# Shaping a minibinder against FliJ

The target is the flagellar export protein FliJ from Sphingomonadales: MTNLAERRSRIVRVRQMEHRVARAKLATAEAALANLDRISGRLSGLRASLKPDAERTTGLALKSMAEMALRLDTAQNDLAAPIRGAEHDRVRSIAERLAAKTREEGAEKLREQAMRSESYEQTRRADANRPFRKRPSPLGGVK

The starting design is a 93-residue minibinder: MTLDEILSELEKILIDLIKYPTTKNKDKKEVEKYKKEVEKLLKKIQKAKDALKKDDDDDDDVNSILVKFFRYTFEDIVDFIAKAAKKVAEDAA

In silico complex, binder last:
């Protein structure tokens, strides 16, 4: 194994770590957005259920439902900007993960090129030193 | 939606807030204060649910508990939920 192939392998490991970190960041951003969406959806469902529906509604209950509806509307309005922010964070994290993946793929290609060059040189040296043979070894060249 | 269903939905929201805290919440004292506040609100919801289970249409004490809850406690719970959700989004940025 040449010094170049070893250096390129270490770079691949660094890029793999960077990609793993970027994936964790994306998972965190997705979890935050999912949590906000779940809370917003539950508030919306609760708000929709407060319509004066029927038979169980009294005058006092109607006034209380109007006050509850107002508070739920305010809470939902207050969530709009945080949700937009979480959406932007998710989009940014996707882009960062894709960039890290691209850098990893580039590093893998360079490592593969170094390993092909090493394998070619080893085969060329082995052929120059090898005595005449009638047929190739079944174990030779596996890799 | 019945009153019991409203109370159960409030519980689900509060449990979500305890179960899935913000990823950037690093102050252990603030996290503990937050959890204690949620637990306090869950106890108030459970008290209202217990009053509903006694479901005695002529019981003025049960009606008083429910009126007090929806007049005062509901506002505190919804305000807390909105503030907690804003903090989740801020911590995610």
């Amino acid at each position: 194994m040449t010094n170049l192939a070893e250096r390129r392998s270490r770079i691949v490991r660094v890029r793999q770590m960077e990609h793993r970190v970027a994936r964790a960041k994306l998972a965190t951003a997705e979890a935050a957005l999912a949590n906000l969406d779940r809370i917003s959806g539950r508030l919306s469902g609760l708000r929709a259920s407060l319509k004066p529906d029927a038979e169980r509604t009294t005058g006092l209950a109607l006034k209380s439902m109007a006050e509850m509806a107002l508070r739920l509307d305010t809470a939902q309005n207050d969530l709009a900007a945080p949700i937009r922010g979480a959406e932007h964070d998710r989009v940014r994290s996707i882009a960062e993960r894709l960039a890290a993946k691209t850098r990893e793929e580039g590093a893998e290609k360079l490592r593969e090129q170094a390993m092909r060059s090493e394998s070619y040189e080893q085969t060329r040296r082995a052929d120059a030193n090898r005595p005449f043979r009638k047929r190739p070894s079944p174990l030779g060249g596996v890799k | 939606m019945t009153l019991d269903e409203i109370l159960s939905e409030l519980e689900k929201i509060l449990i979500d807030l305890i179960k899935y805290p913000t990823t950037k919440n690093k102050d252990k004292k603030e996290v503990e204060k937050y959890k204690k506040e949620v637990e306090k609100l869950l106890k108030k919801i459970q008290k209202a649910k217990d009053a509903l289970k006694k479901d005695d249409d002529d019981d003025d004490d049960v009606n008083s508990i429910l009126v007090k809850f929806f007049r005062y406690t509901f506002e505190d719970i919804v305000d807390f939920i909105a503030k907690a959700a804003k903090k989740v989004a801020e911590d995610a940025a």

The site is a helical surface running from the target's Thr28 to Ser49 and from Leu60 to Asp89, where leucines and methionines mix with charged residues. The starting design has no reliably predicted position on it. All structures and outcomes here come from a prediction model, and real binding may differ.

## Binder helices 1 and 3

Problem: What do E9D in helix 1 and E75Q in helix 3 do to the starting design?

Solution: The candidate is inferior by the score. One mutation shortens an acidic side chain and the other removes a charge, but neither design docks convincingly, so there are no contacts to explain the difference. The starting design stays.

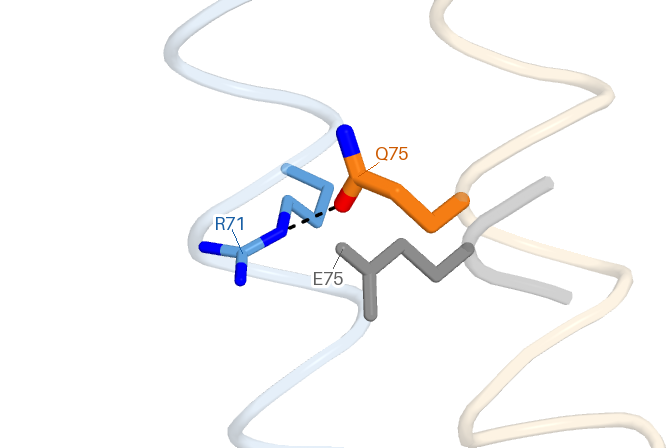
E75Q near target Arg71, with the old side chain gray, the new one orange and the target's residues blue. In every panel, a dashed line is a polar contact in that particular model; a bond that most other predictions lack is treated as absent in the text.

Problem: How does the starting design respond to F74L, E75N and A85L, all in helix 3?

Solution: Computed binding goes up, and this becomes the best design so far. The binder now has a defined position: its Leu74 rests on target Met68, Asn75 hydrogen-bonds to target Glu67, and Leu85 meets target Ile39 and Leu79. Leucine plausibly reaches greasy surface that alanine cannot, though the three mutations share the credit.

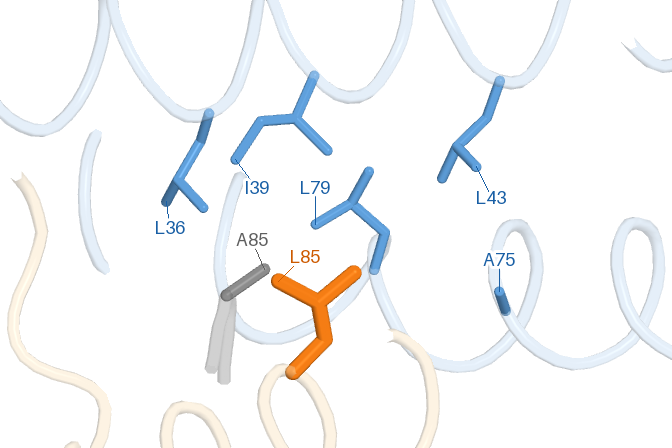
A85L among target Leu36, Ile39, Leu43, Ala75 and Leu79.

Problem: What follows from L10K in helix 1 with K68Y in helix 3?

Solution: The modelled interaction gets much weaker, and the docking becomes uncertain. Binder Leu10 had lain against target Leu46, while binder Lys68 had no consistent partner. A charge on a hydrophobic contact is the likelier culprit, but it is not tested alone.

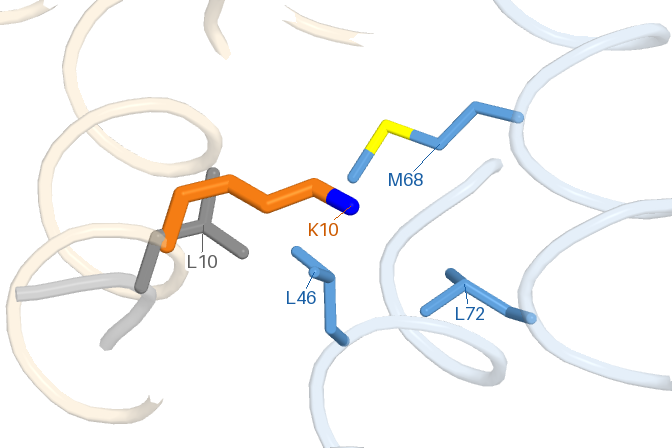
L10K with target Leu46, Met68 and Leu72.

Problem: How do L85A and A89V, toward the end of helix 3, compare with the best design so far?

Solution: Computed binding goes down, and the model can no longer place the binder. Shortening binder Leu85 removes the side chain that reached target Ile39 and Leu79. Valine, meanwhile, adds branching where binder Ala89 sat against target Pro82. Either could contribute.

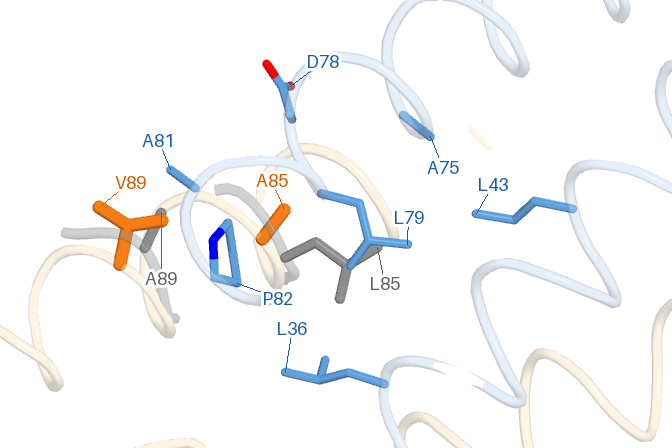
L85A and A89V laid onto the earlier design's pose, near target Leu36, Leu79 and Pro82.

Problem: What if L85A and A89V are accompanied by A82V?

Solution: This candidate is also inferior by the score to the best design so far. It docks, but in a shifted position. Binder Val82 and Val89 keep the alanines' contacts with target Ala75 and Pro82, while Ala85 only grazes target Leu36, Leu79 and Pro82.

Binder Ile6 and Val88 pick up target Leu50 and Ala32, but binder Asp16 loses its hold on target Asn35, Arg38 and Ile39. The added bulk nearby apparently cannot replace Leu85.

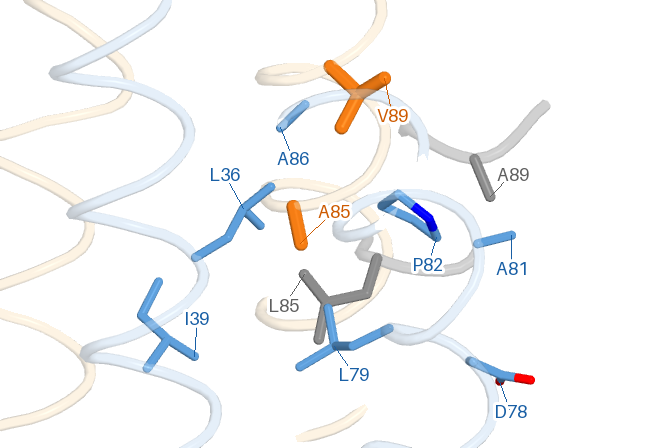
L85A and A89V near target Ile39, Leu79 and Pro82.

Problem: What is the effect of I6D in helix 1 and V67A in helix 3?

Solution: The modelled interaction gets weaker, with no dependable docking. Binder Ile6 had touched target Leu46, and binder Val67 had touched target Leu60 and Ala61. Both mutations remove nonpolar surface, and aspartate adds a charge that is costly to bury, so either may be responsible.

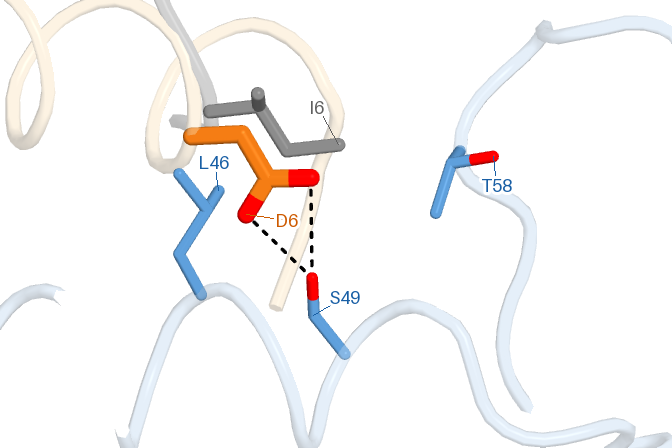
I6D with target Leu46, Ser49 and Thr58.

## Around target Arg71 and Leu46

Problem: How does the binder fare with P21A in helix 1 and V78L in helix 3?

Solution: Computed binding goes up sharply, and both mutations are carried forward. Binder position 21 has no lasting target contact before or after. Binder Val78 had met target Met68, Arg71 and Leu72, whereas Leu78 meets only Arg71 here, so local contacts do not explain the gain.

Elsewhere, binder Asp16, Tyr20 and Lys24 settle against target Arg38, Asn35 and Ala32 respectively, although Asp16 loses a backbone hydrogen bond to Asn35. Removing proline may let helix 1 lie better, but the mutations are not separated.

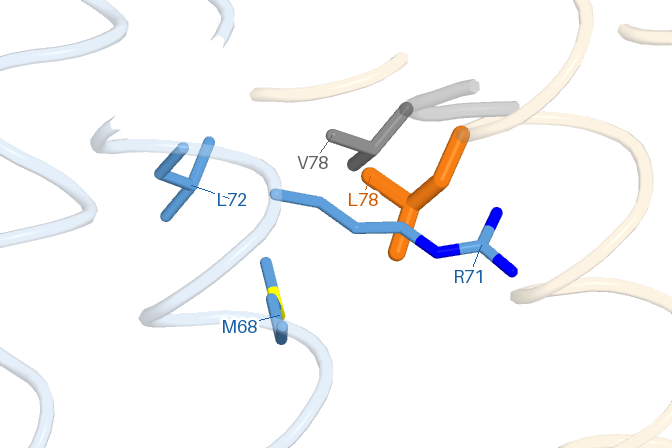
V78L beside target Met68, Arg71 and Leu72.

Problem: What happens with the adjacent helix 1 mutations E9F and L10A?

Solution: The candidate is far inferior by the score and has no clear placement. Binder Glu9 had formed a salt bridge with target Arg42, and both it and Leu10 had touched target Leu46. Phenylalanine cannot supply the charge, and alanine has little reach, so two useful contacts are probably lost together.

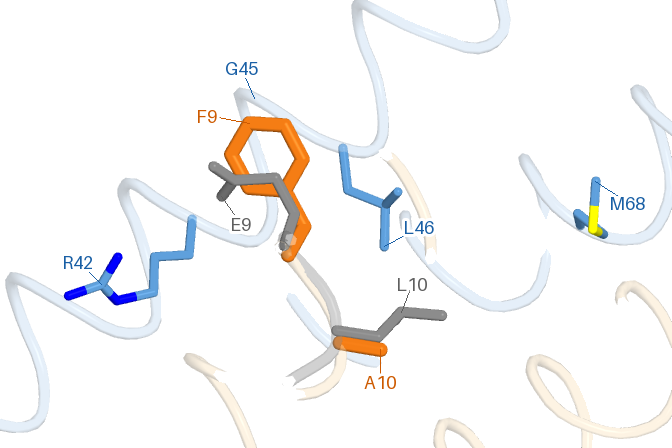
E9F and L10A with target Arg42, Gly45, Leu46 and Met68.

Problem: Where do N75D, D79F and A89L leave the design?

Solution: The modelled interaction gets much weaker. The salt bridge to target Arg71 passes from binder Asp79 to Asp75, replacing the faint contact of Asn75, and Phe79 finds no stable partner. Binder Leu89 touches target Ala81 instead of Pro82, and binder Leu10 comes off target Leu46. The larger side chains may disturb the binder's seating, but no single cause is isolated.

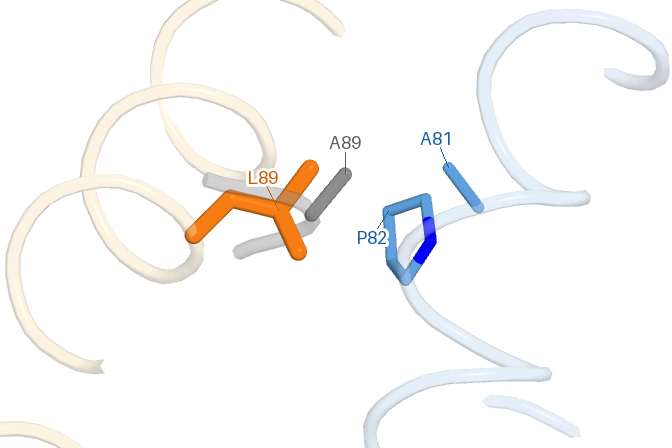
A89L near target Ala81 and Pro82, with the old binder laid onto the new pose.

Problem: What does D79P, in helix 3, do by itself?

Solution: Computed binding goes up, making this the best design so far. Binder Pro79 gives up the aspartate's salt bridge and merely brushes target Arg71. However, binder Phe70, Thr73 and Leu74 gain contacts with target Ala61, Met68 and Ser64 respectively. Proline often bends a helix, and here it may bring the preceding turns closer to the target.

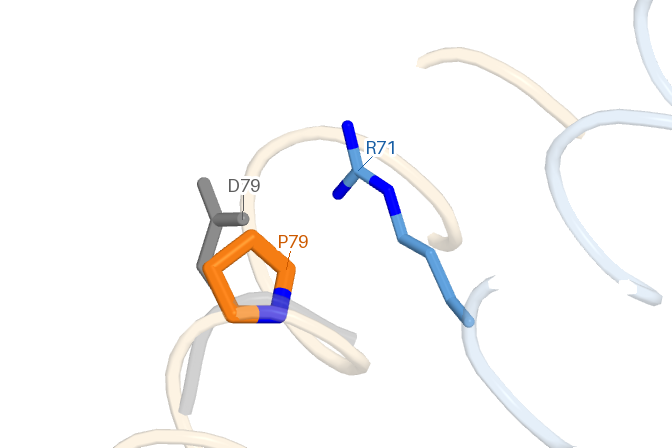
D79P beside target Arg71.

Problem: How much difference do D57E in helix 2 and A82R in helix 3 make?

Solution: Computed binding is about level, and neither mutation is kept. Binder position 57 stays out of steady contact. Binder Arg82, unlike the alanine, reaches target Thr74 and forms a salt bridge with target Asp78. The cost of dehydrating those charges may offset the new attraction.

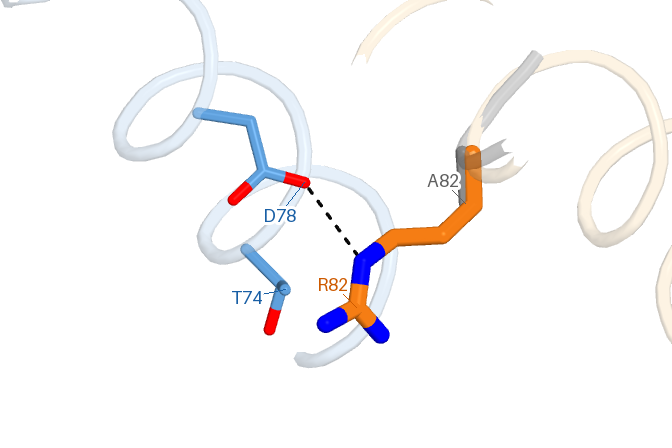
A82R with target Thr74 and Asp78.

Problem: What comes of the single helix 3 mutation L78Y?

Solution: Computed binding goes down steeply. In the best design so far, binder Leu78 lies against both target Met68 and Arg71, while tyrosine retains only Arg71. This spot accommodates valine and leucine, which suggests that a rigid ring with a polar tip is too large or wrongly shaped for it.

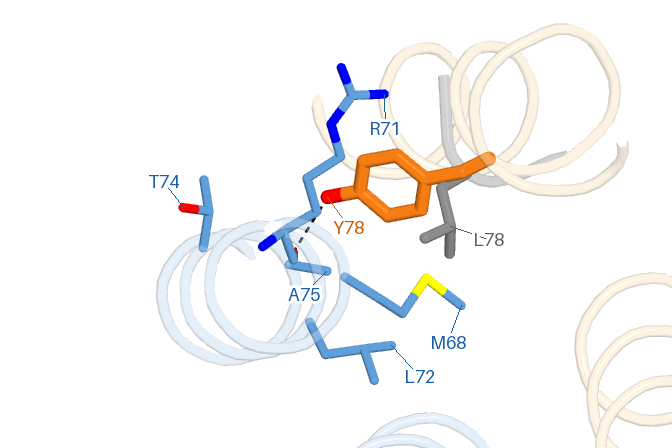
L78Y among target Met68, Arg71, Leu72, Thr74 and Ala75.

## Around target Arg42, Met68 and Arg38

Problem: What results from placing two valines in helix 1, E9V and L17V?

Solution: The candidate is far inferior by the score. Binder Val9 touches target Arg42 and Leu46 but cannot form glutamate's salt bridge, and Val17 keeps leucine's contact with target Ile39. Farther off, binder Phe70 leaves target Ala61 and binder Val88 leaves target Pro82. The missing charge and valine's poor helix preference could both matter.

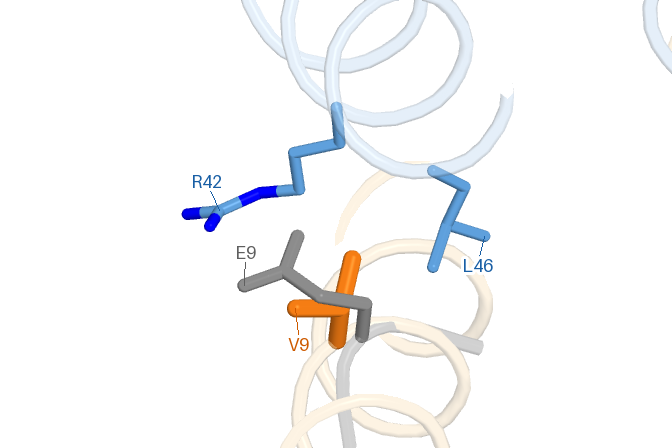
E9V with target Arg42 and Leu46.

Problem: How do E9G and K12I in helix 1 work out alongside T73S in helix 3?

Solution: The modelled interaction gets much weaker. Binder Gly9 loses both target Arg42 and Leu46. Binder Ile12 keeps lysine's contact with Arg42 without the like charge, while Ser73 scarcely reaches target Met68, on which threonine had rested.

Binder Phe70 gains Met68, but Leu74 loses its backbone hydrogen bond to target Arg71, and Ala92 leaves target Pro82. Losing Glu9 is again a plausible cause, though other mutations always accompany it.

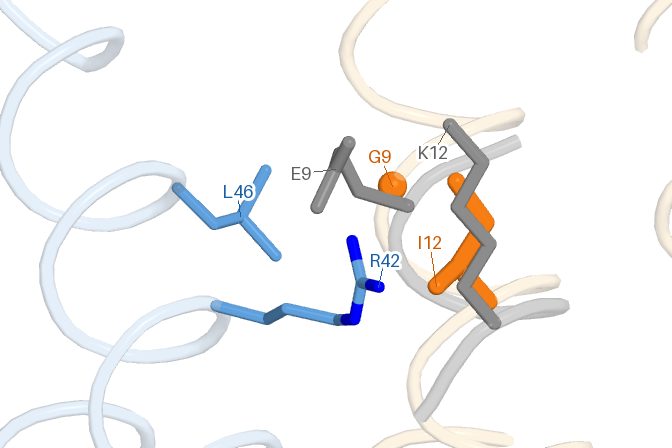
K12I and E9G near target Arg42 and Leu46.

Problem: What is the outcome of F70L and L74M, which keep both helix 3 positions hydrophobic?

Solution: Computed binding goes down a long way. Binder Phe70 had spanned target Ala61, Ser64 and Met65, but leucine reaches only Ser64. Binder Met74 retains target Glu67, Met68 and Arg71, yet loses Ser64 and the backbone hydrogen bond to Arg71. Shape seems to matter here as well as greasiness.

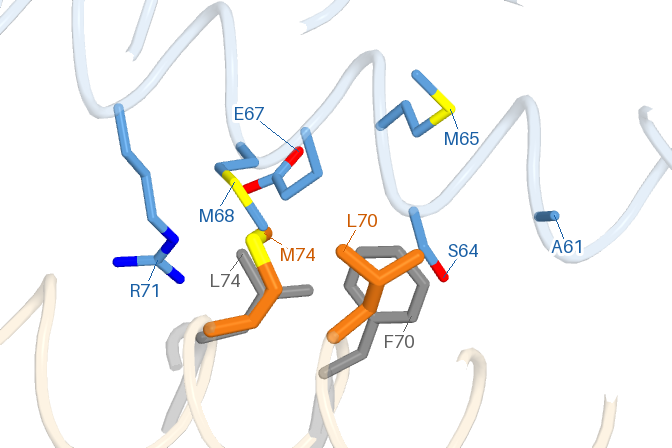
L74M and F70L with target Ala61, Ser64, Met65, Glu67, Met68 and Arg71.

Problem: How does K19G in helix 1 affect the design?

Solution: The modelled interaction is essentially unchanged, and the mutation is not kept. Binder Lys19 had sat near the like charge of target Arg38, whereas glycine just skims target Asn35. Binder Thr73 also loses target Met68. Any relief from repulsion may be cancelled by that loss or by glycine's flexibility.

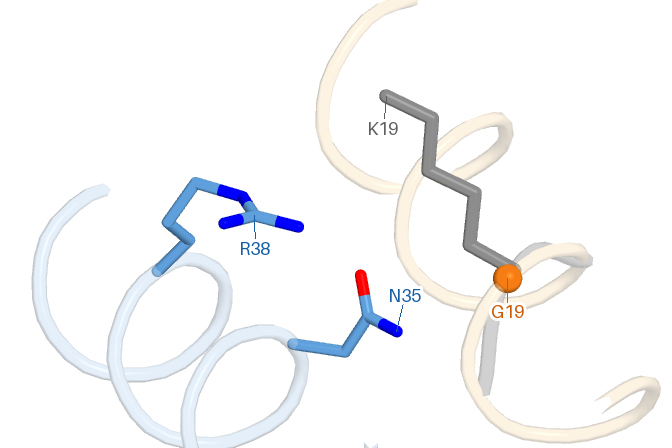
K19G near target Asn35 and Arg38.

## The whole interface

The best design overall carries P21A, F74L, E75N, V78L, D79P and A85L: MTLDEILSELEKILIDLIKYATTKNKDKKEVEKYKKEVEKLLKKIQKAKDALKKDDDDDDDVNSILVKFFRYTLNDILPFIAKALKKVAEDAA

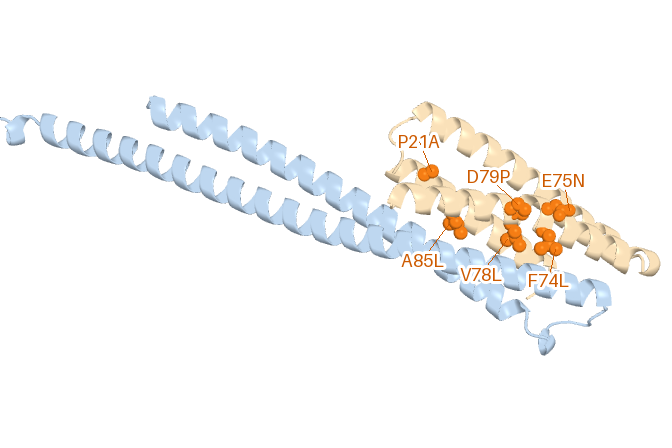
The final complex, with the target pale blue, the binder pale orange and side chains that differ from the start as orange spheres.

This design is far superior to the start by the score, and its interface is confidently predicted.

On binder helix 1, the predictions favor aliphatic side chains: Ile6 and Leu10 against target Leu46, Ile13 against target Leu43, and Leu17 against target Ile39. Beside them, acidic Glu9 and Asp16 pair with target Arg42, and Asp16 also with Arg38. Alanine at binder position 21 is favored together with Leu78.

On helix 3, they favor a broad ring at 70 over target Ala61, Ser64 and Met65, leucines at 74 and 78 against target Met68 and Arg71, and leucine at 85 against target Ala75 and Leu79. Small Ala89 suits target Pro82, and proline is preferred to aspartate at binder position 79.

The clearest thing to avoid is tyrosine at binder position 78. Evidence from combined mutations also argues against charges at 6 and 10, replacing Glu9, shrinking 70 or 85, and enlarging 89. Adding a salt bridge or removing a like charge does not by itself assure stronger predicted binding; the model appears to favor side chains that keep both helices closely seated.